The target is a phage tail tube assembly chaperone from Pediococcus pentosaceus.

Target sequence: MAVKINAKILGINKPIEVKESNRNLKLAMKLQIKFAENSEIDSDDAMESITGLLEIEEATTEFISTVLRLNEKQQEELEDLDQEETGDLLQEVLSKLLHLDEAEDEDNGEPVKK

Starting antibody Fv, numbered sequentially along each chain: VH: EVQLQESGPGLVKPSETLSLTCTVSGFSLDTGSTSWVRQPPGKGLEWLGVMLRNGKAYYNSVFKSRLTISKDNSKNQVSLKLSSVTAADTAVYYCARQSILIPTILYWGQGTLVTVSS VL: DIVLTQSPDSLAVSLGERATINCRASESLFKHYLRLLHWFQQKPGQPPKLLIYRVSFRASGIPDRFSGSGSRTDFTLTISSLQAEDVAVYYCHQNKNGVYTFGGGTKVEIK

Predicted structure:
Amino acid sequence: MAVKINAKILGINKPIEVKESNRNLKLAMKLQIKFAENSEIDSDDAMESITGLLEIEEATTEFISTVLRLNEKQQEELEDLDQEETGDLLQEVLSKLLHLDEAEDEDNGEPVKK
Amino acid sequence: EVQLQESGPGLVKPSETLSLTCTVSGFSLDTGSTSWVRQPPGKGLEWLGVMLRNGKAYYNSVFKSRLTISKDNSKNQVSLKLSSVTAADTAVYYCARQSILIPTILYWGQGTLVTVSS
Amino acid sequence: DIVLTQSPDSLAVSLGERATINCRASESLFKHYLRLLHWFQQKPGQPPKLLIYRVSFRASGIPDRFSGSGSRTDFTLTISSLQAEDVAVYYCHQNKNGVYTFGGGTKVEIK
Repeated sequence: MAVKINAKILGINKPIEVKESNRNLKLAMKLQIKFAENSEIDSDDAMESITGLLEIEEATTEFISTVLRLNEKQQEELEDLDQEETGDLLQEVLSKLLHLDEAEDEDNGEPVKK
Repeated sequence: EVQLQESGPGLVKPSETLSLTCTVSGFSLDTGSTSWVRQPPGKGLEWLGVMLRNGKAYYNSVFKSRLTISKDNSKNQVSLKLSSVTAADTAVYYCARQSILIPTILYWGQGTLVTVSS
Repeated sequence: DIVLTQSPDSLAVSLGERATINCRASESLFKHYLRLLHWFQQKPGQPPKLLIYRVSFRASGIPDRFSGSGSRTDFTLTISSLQAEDVAVYYCHQNKNGVYTFGGGTKVEIK
């Protein structure tokens, strides 16, 4: 099974088809766990905040690049996005791949994971 | 299936300690966090605190001086103690689990009413 | 602690009409690419139920008449066509940085 990802913000006009492979689903779940772990931490310590941000940034860009199979040019486009743009793309990938915002009759037509 | 069940005395006398236990099934406490939330009759939700899977707790600053949240992994239980209670502490008390996949509170217990009365 | 201020406190809307609920945070809810603002629905005698997470994503089983939007501090829940089963109290919630909070709630009724 595959989902269609809108990646126009990277200059890719046609939706990218991404397999719902065990590999891609594991990557998505591991990233969600990393976000949950970081949102639970009080970030009053400046060094801890910077370290957490770097870990999230690196994990996020690696996840997007791997799952969307971006070439080097597209990876540079991703690195040039601001944080809000990156967050929007990340949520598009995660929500579609994990079916977090869909019922069976969503407009993308893909089966919903239960 | 994840299930949460609050238990404890329904009636507590003023100035005493309110003590509640949340028994969790369907997951280990080491895999997620558990919050305590209360709702006074006819009023809104008040978040009290969270027990993180690593054993650290965070508390609502209004209640921090009277509140202790603890866990017992062997019993899969999270406990709440609120000291020096008054009638203002009368409320329905919920325990609630934060889901890692949907990173906010997803699972709620049914709640237990605690009345503070002499 | 981050204060969430909801408006209005209560709202009466005719069946089939649009209901709009606002939530304002005392500081930015943006952390690590994400906006950590969520919406809960609570019907009488029930625990709250997750409606919308991270501003705009519907939880499983939530009808598409519910939608969310927002900035980093100002957020909106919209019910595009109010149904009878939507009579409830709606709360915004933030889970940034360990100390979480809820808004004061907005009661939605049929006019």

All structures and changes in binding described here come from computation, not measurement.

## Trial 1: Heavy-chain Y58K and P103L

Together, heavy-chain Y58K and P103L are predicted to improve binding. In CDR-H2, Y58 packs against target D42 and hydrogen-bonds to its backbone, whereas lysine only brushes E40 and D42. In CDR-H3, P103 grazes target Q32, while leucine rests against F35 and A36. Heavy-chain R53 and I100 also gain backbone hydrogen bonds with target E40 and Q32, respectively. The new hydrophobic contact is a plausible source of the gain, but neither substitution is tested alone. Both enter the parent sequence.

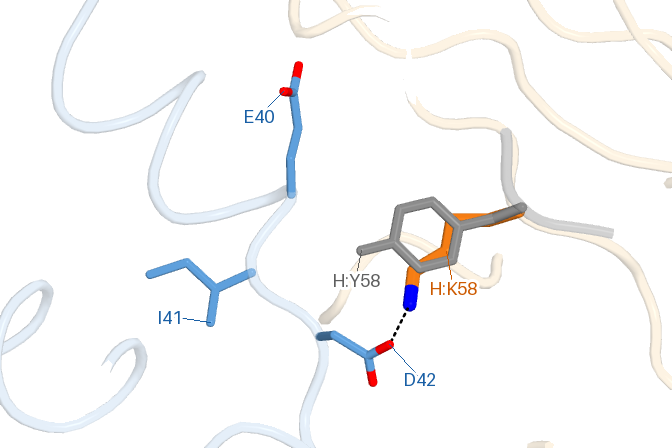
Heavy-chain Y58K beside target E40, I41 and D42, with the old side chain gray, the new one orange and target residues blue. Dashes in these pictures mark polar contacts in a single prediction; the description keeps to bonds found in a majority of the models.

## Trial 2: Heavy-chain L52W

Heavy-chain L52W is predicted to boost binding. Leucine at this CDR-H2 position reaches only target E40, but tryptophan spans E40, I41 and D42, suggesting that a broad ring covers this loop better. The antibody shifts, bringing heavy-chain K56 against target D42 and light-chain Y33 against target L90, while contacts with target M29 and N38 are lost. W52 is kept.

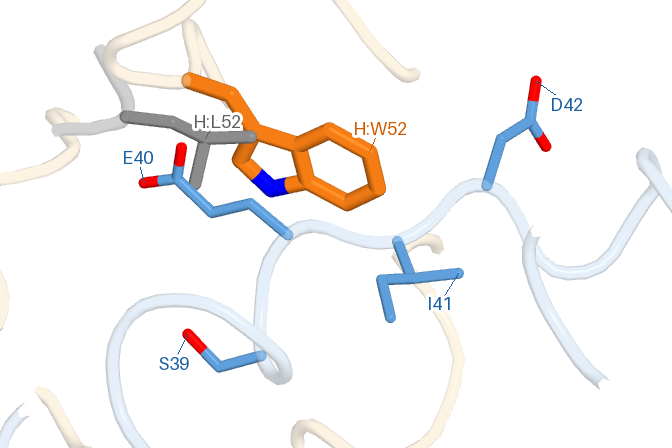
Heavy-chain L52W with target S39, E40, I41 and D42.

## Trial 3: Heavy-chain W52S

With heavy-chain W52S, binding is predicted to diminish. Serine touches only target E40, and in the shifted complex heavy-chain K56 loses its salt bridge to target D42, while heavy-chain R53 switches its bridge from E40 to E37. Leucine and serine both fall short of tryptophan, so reach along the loop probably matters. W52 stays.

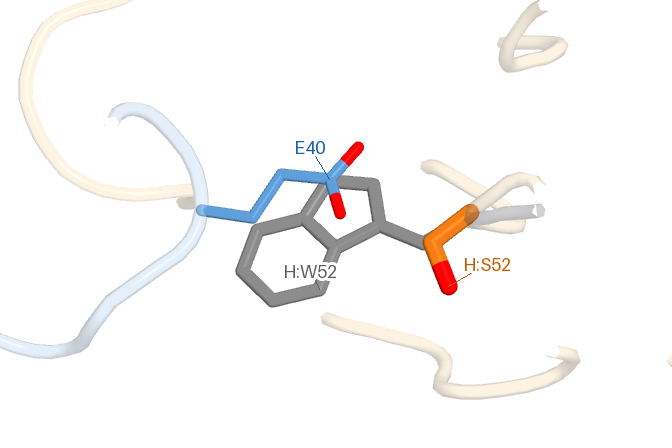
Heavy-chain W52S near target E40, with the old binder laid onto the new pose.

## Trial 4: Heavy-chain L101R and I102V, light-chain F57I

Combining heavy-chain L101R and I102V with light-chain F57I leaves predicted binding about the same. Arginine keeps the backbone hydrogen bond to target Q32 but lies against D107 instead of L100. Neither residue at heavy-chain 102 makes steady contact. In CDR-L2, isoleucine retains target Q91 and trades S95 for L100 and D101 as the antibody shifts. Gains and losses may cancel, and the parent sequence is unchanged.

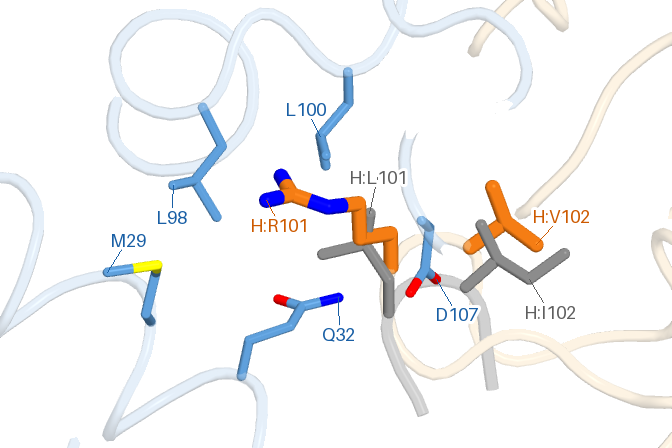
Heavy-chain L101R and I102V with target M29, Q32, L98, L100 and D107.

## Trial 5: Heavy-chain S33Y, light-chain F30A

The pair heavy-chain S33Y and light-chain F30A is predicted to impair binding severely. In the parent sequence, S33 just reaches target E40, and F30 lies against target Q83 and E84. The variant cannot be placed reliably, so its contacts are unknown. Tyrosine might crowd the E40 region, or alanine might remove needed packing. Both are dropped.

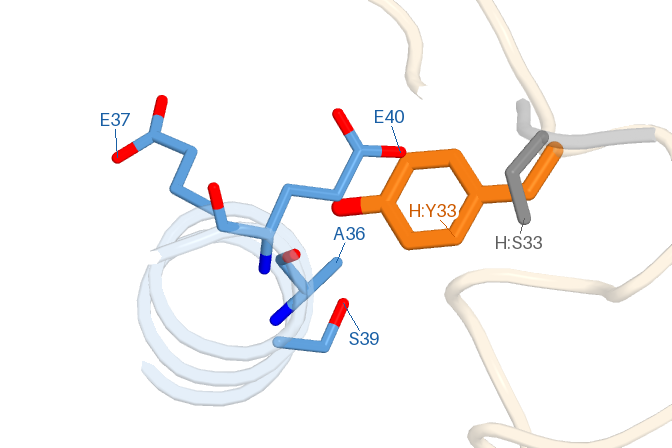
Heavy-chain S33Y near target A36, E37, S39 and E40, with the variant laid onto the earlier design's pose.

## Trial 6: Heavy-chain L103Y, light-chain Y33S and Y100H

Heavy-chain L103Y with light-chain Y33S and Y100H is predicted to diminish binding sharply. Again, no dependable arrangement emerges. Light-chain Y33 normally nestles among target I56, E57, T60, Q83, T86, G87 and L90, a surface serine could hardly fill. That loss is a likely cause, although tyrosine could also disturb the contact of heavy-chain L103 with target F35 and A36. Light-chain Y100 has no steady contact to lose. None is retained.

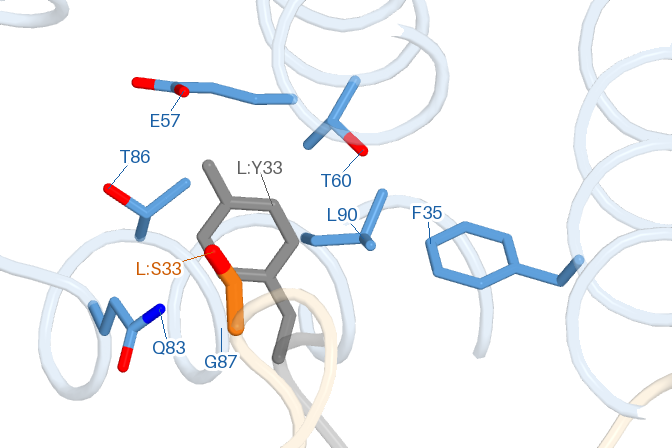
Light-chain Y33S among target F35, E57, T60, Q83, T86, G87 and L90.

## Trial 7: Heavy-chain N54K

Heavy-chain N54K is predicted to make little difference to binding. Asparagine skims target E40, while lysine packs and hydrogen-bonds there and forms a salt bridge with E48. The added contacts bring no clear benefit, perhaps because polar groups must give up water to pair. N54 remains.

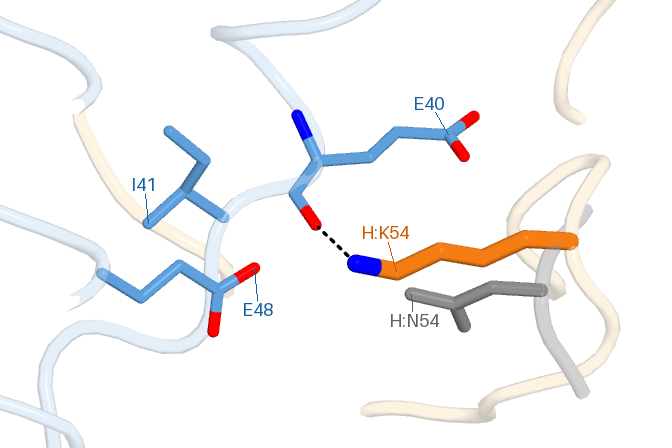
Heavy-chain N54K with target E40, I41 and E48.

## Trial 8: Heavy-chain K58S, light-chain F30D and Y100F

Heavy-chain K58S, light-chain F30D and light-chain Y100F together are predicted to impair binding greatly. K58, which by now forms a salt bridge with target D42, gives way to a serine with no steady contact. Aspartate loses the packing of F30 on target Q83 and E84, and may be repelled by E84. Light-chain position 100 stays uninvolved. The antibody shifts, and CDR-H2 loses further contacts with target E40 to D42. Both trials replacing F30 fare badly, though neither isolates it. The parent sequence stands.

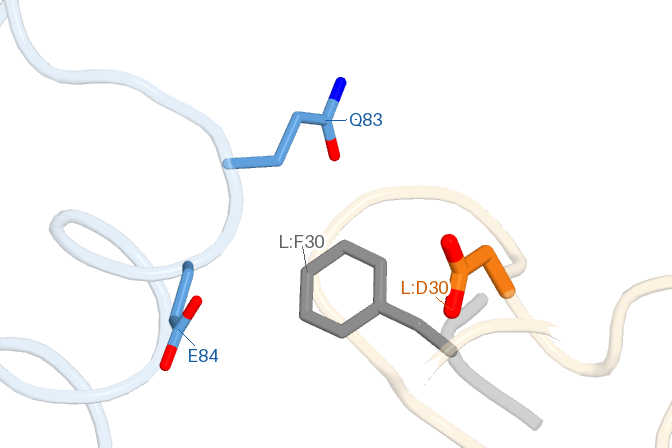
Light-chain F30D beside target Q83 and E84.

## Trial 9: Heavy-chain L103F, light-chain F57R and Y100K

Binding is predicted to diminish when heavy-chain L103F joins light-chain F57R and Y100K. F103 touches target F35 and A36, as leucine does. R57 keeps Q91, hydrogen-bonds to S95 and forms a salt bridge with D101, while light-chain K100 makes no steady contact. Elsewhere, heavy-chain W52 loses target I41 and heavy-chain K56 loses D42, which may outweigh the new bonds. All three are discarded.

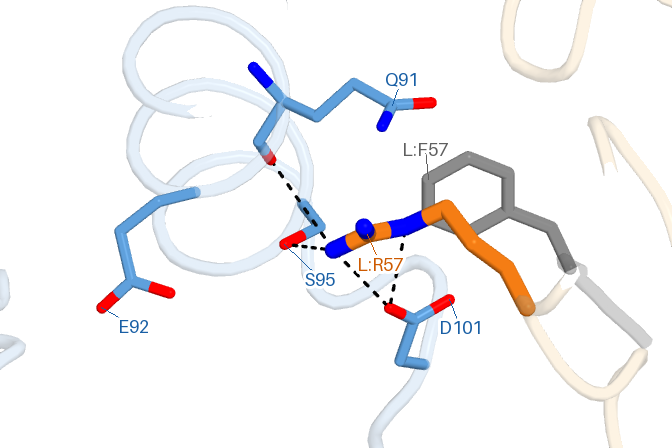
Light-chain F57R with target Q91, E92, S95 and D101.

## Trial 10: Heavy-chain L101S

On its own, heavy-chain L101S is predicted to impair binding. The backbone hydrogen bond to target Q32 survives, but packing against target L100 disappears, and light-chain Y33 loses target L90. Side-chain bulk seems useful here. Arginine also gives up L100 in trial 4, but it finds another contact, and its companion substitutions may compensate. Leucine is retained.

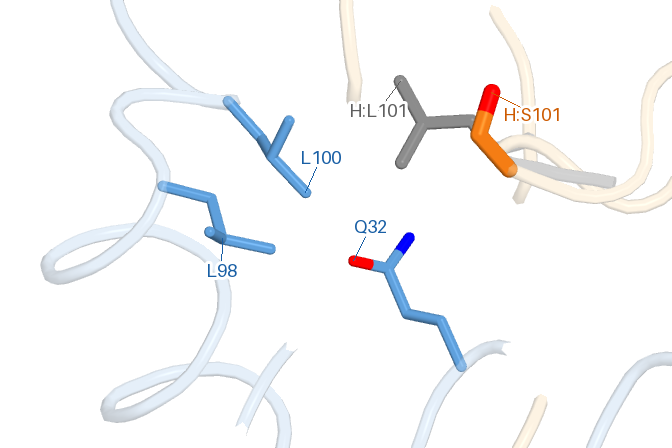
Heavy-chain L101S near target Q32, L98 and L100.

## Trial 11: Heavy-chain L106A, light-chain H32N and F57I

The combination of heavy-chain L106A with light-chain H32N and F57I is predicted to boost binding. Heavy-chain position 106 has no steady contact before or after. In CDR-L1, asparagine exchanges histidine's packing on target L53 and I56 for a hydrogen bond to N38. I57 again contacts target Q91, L100 and D101. As the antibody shifts, light-chain R35 forms a salt bridge with target D88 and light-chain S56 hydrogen-bonds to Q91, while light-chain Y33 loses L90. Since F57I also appears in the neutral trial 4, the credit belongs to the set. All three join the parent sequence.

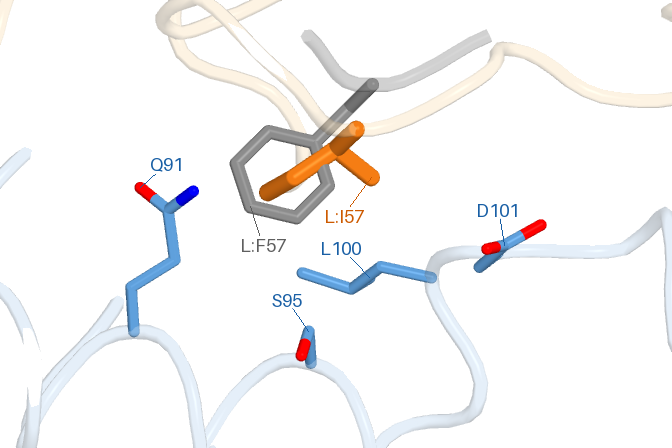
Light-chain F57I with target Q91, S95, L100 and D101.

## Trial 12: Heavy-chain D30N

Predicted binding hardly changes with heavy-chain D30N. Neither side chain at this CDR-H1 position steadily touches the target, which may explain why removing the charge matters little. A shift adds a salt bridge between light-chain R35 and target E84, without evident benefit. D30 stays.

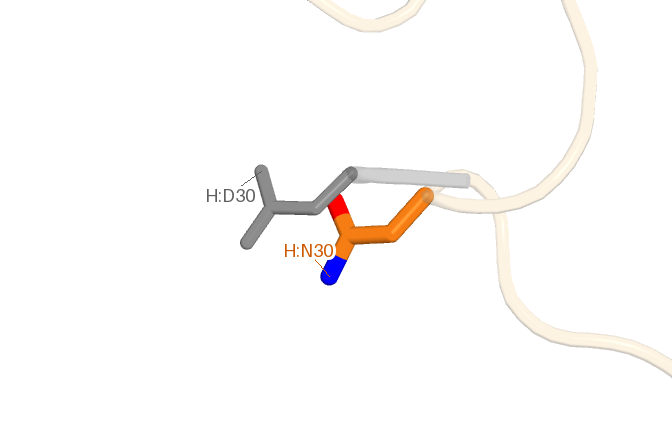
Heavy-chain D30N, with no target residue close enough to be drawn.

## Trial 13: Heavy-chain I100L and T104A

Heavy-chain I100L and T104A are predicted to leave binding essentially unchanged. Leucine rests on target A36 just as isoleucine does, and position 104 makes no steady contact either way, so the chemistry at the interface is largely preserved. Neither is adopted.

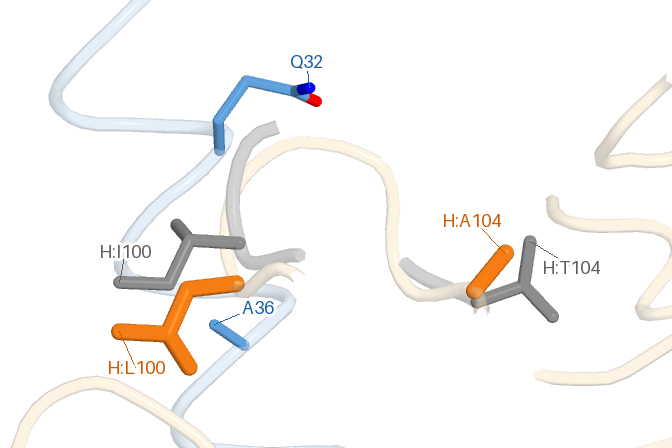
Heavy-chain I100L and T104A with target Q32 and A36.

## Trial 14: Light-chain N97S

Light-chain N97S has no clear predicted effect on binding. Serine loses the contact that asparagine makes from CDR-L3 to target S43, while heavy-chain L101 gains one with target M29. The S43 contact therefore looks dispensable, though the parent sequence keeps N97.

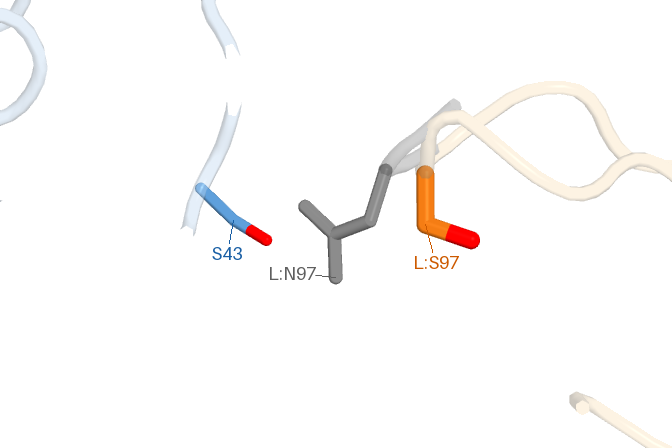
Light-chain N97S beside target S43.

## Trial 15: Light-chain R35Y

With light-chain R35Y, binding is predicted to hold steady. The salt bridge to target D88 is replaced by packing and a hydrogen bond with E84, and light-chain R72 stops packing against E84. Light-chain R58 also gains contacts with target D101. This looks like an even exchange, and R35 remains.

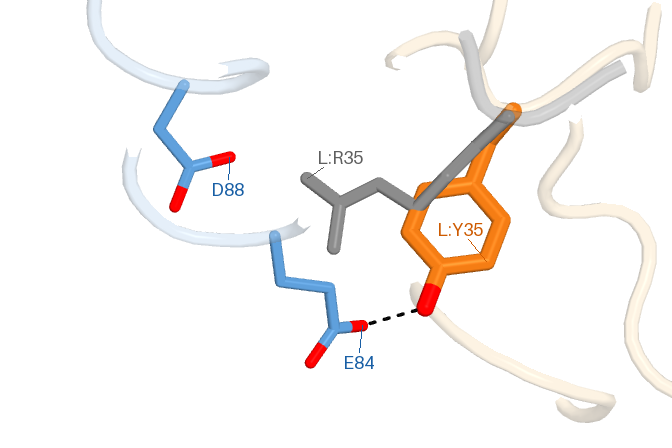
Light-chain R35Y with target E84 and D88.

## Trial 16: Light-chain S56G

Light-chain S56G is predicted neither to improve nor to impair binding. Glycine loses the hydrogen bond to target Q91 and only grazes D101, while light-chain R58 gains a backbone hydrogen bond with D101. The Q91 bond appears minor or replaceable. The substitution is not carried forward.

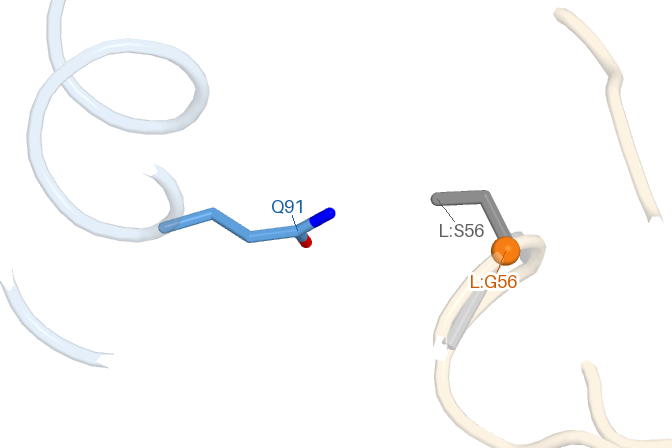
Light-chain S56G near target Q91.

## Trial 17: Heavy-chain G32M, I100L and L101R

Together, heavy-chain G32M, I100L and L101R are predicted to diminish binding. Methionine reaches target D107 from a position that had no steady contact. Heavy-chain L100 now only brushes target Q32 and A36, and R101 keeps its backbone bond to Q32 but loses target L100. Heavy-chain S33 gains a hydrogen bond to target E40, while light-chain N32 loses its bond to N38. I100L and L101R each appear in neutral trials, so G32M or the combination may be loosening CDR-H3 packing. None is kept.

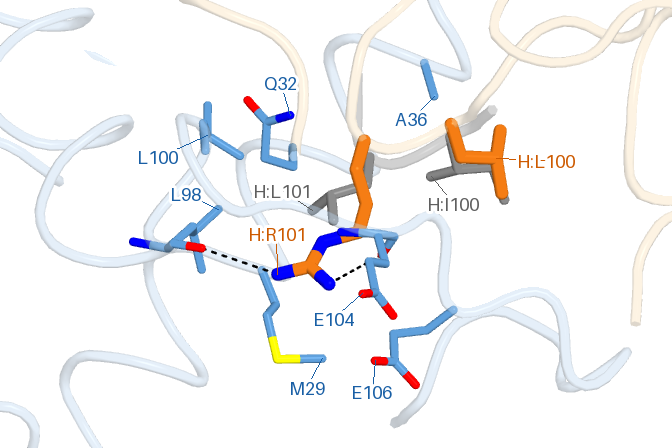
Heavy-chain L101R and I100L with target M29, Q32, A36, L98, L100, E104 and E106.

## What the target wants

The best design is the parent sequence established in trial 11, which is predicted to bind far better than the start. It carries heavy-chain L52W, Y58K, P103L and L106A, and light-chain H32N and F57I.

Final sequence: VH: EVQLQESGPGLVKPSETLSLTCTVSGFSLDTGSTSWVRQPPGKGLEWLGVMWRNGKAKYNSVFKSRLTISKDNSKNQVSLKLSSVTAADTAVYYCARQSILILTIAYWGQGTLVTVSS VL: DIVLTQSPDSLAVSLGERATINCRASESLFKNYLRLLHWFQQKPGQPPKLLIYRVSIRASGIPDRFSGSGSRTDFTLTISSLQAEDVAVYYCHQNKNGVYTFGGGTKVEIK

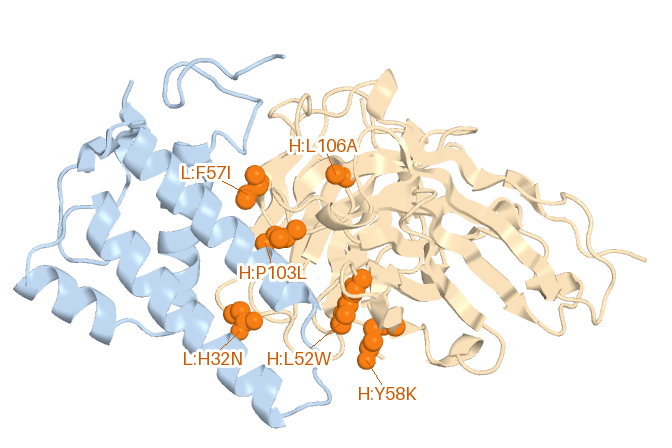
The final complex, with the target pale blue, the binder pale orange and side chains that differ from the start as orange spheres.

The predictions favor a broad aromatic side chain at heavy-chain 52, covering target E40 to D42, with positive heavy-chain R53 and K58 pairing with those acidic residues. In CDR-H3, they favor aliphatic side chains: heavy-chain I100 and L103 against target A36 and F35, and L101 against target L100. Single substitutions support W52 and L101 most directly.

On the light chain, the favored design places Y33 between the target helices bearing I56 and T86, and F30 against target Q83 and E84. It also uses a small polar N32 at target N38 and a hydrophobic I57 near target Q91 and L100. The evidence for these comes from combined substitutions. Light-chain 35, 56 and 97 and heavy-chain 30 and 54 tolerate the alternatives tried.

The predictions argue against shrinking heavy-chain W52 or L101 and, less directly, against removing the light-chain F30 and Y33 rings or putting an aromatic at heavy-chain 103. Extra salt bridges alone bring no predicted gain in these trials, so preserving the packing comes first.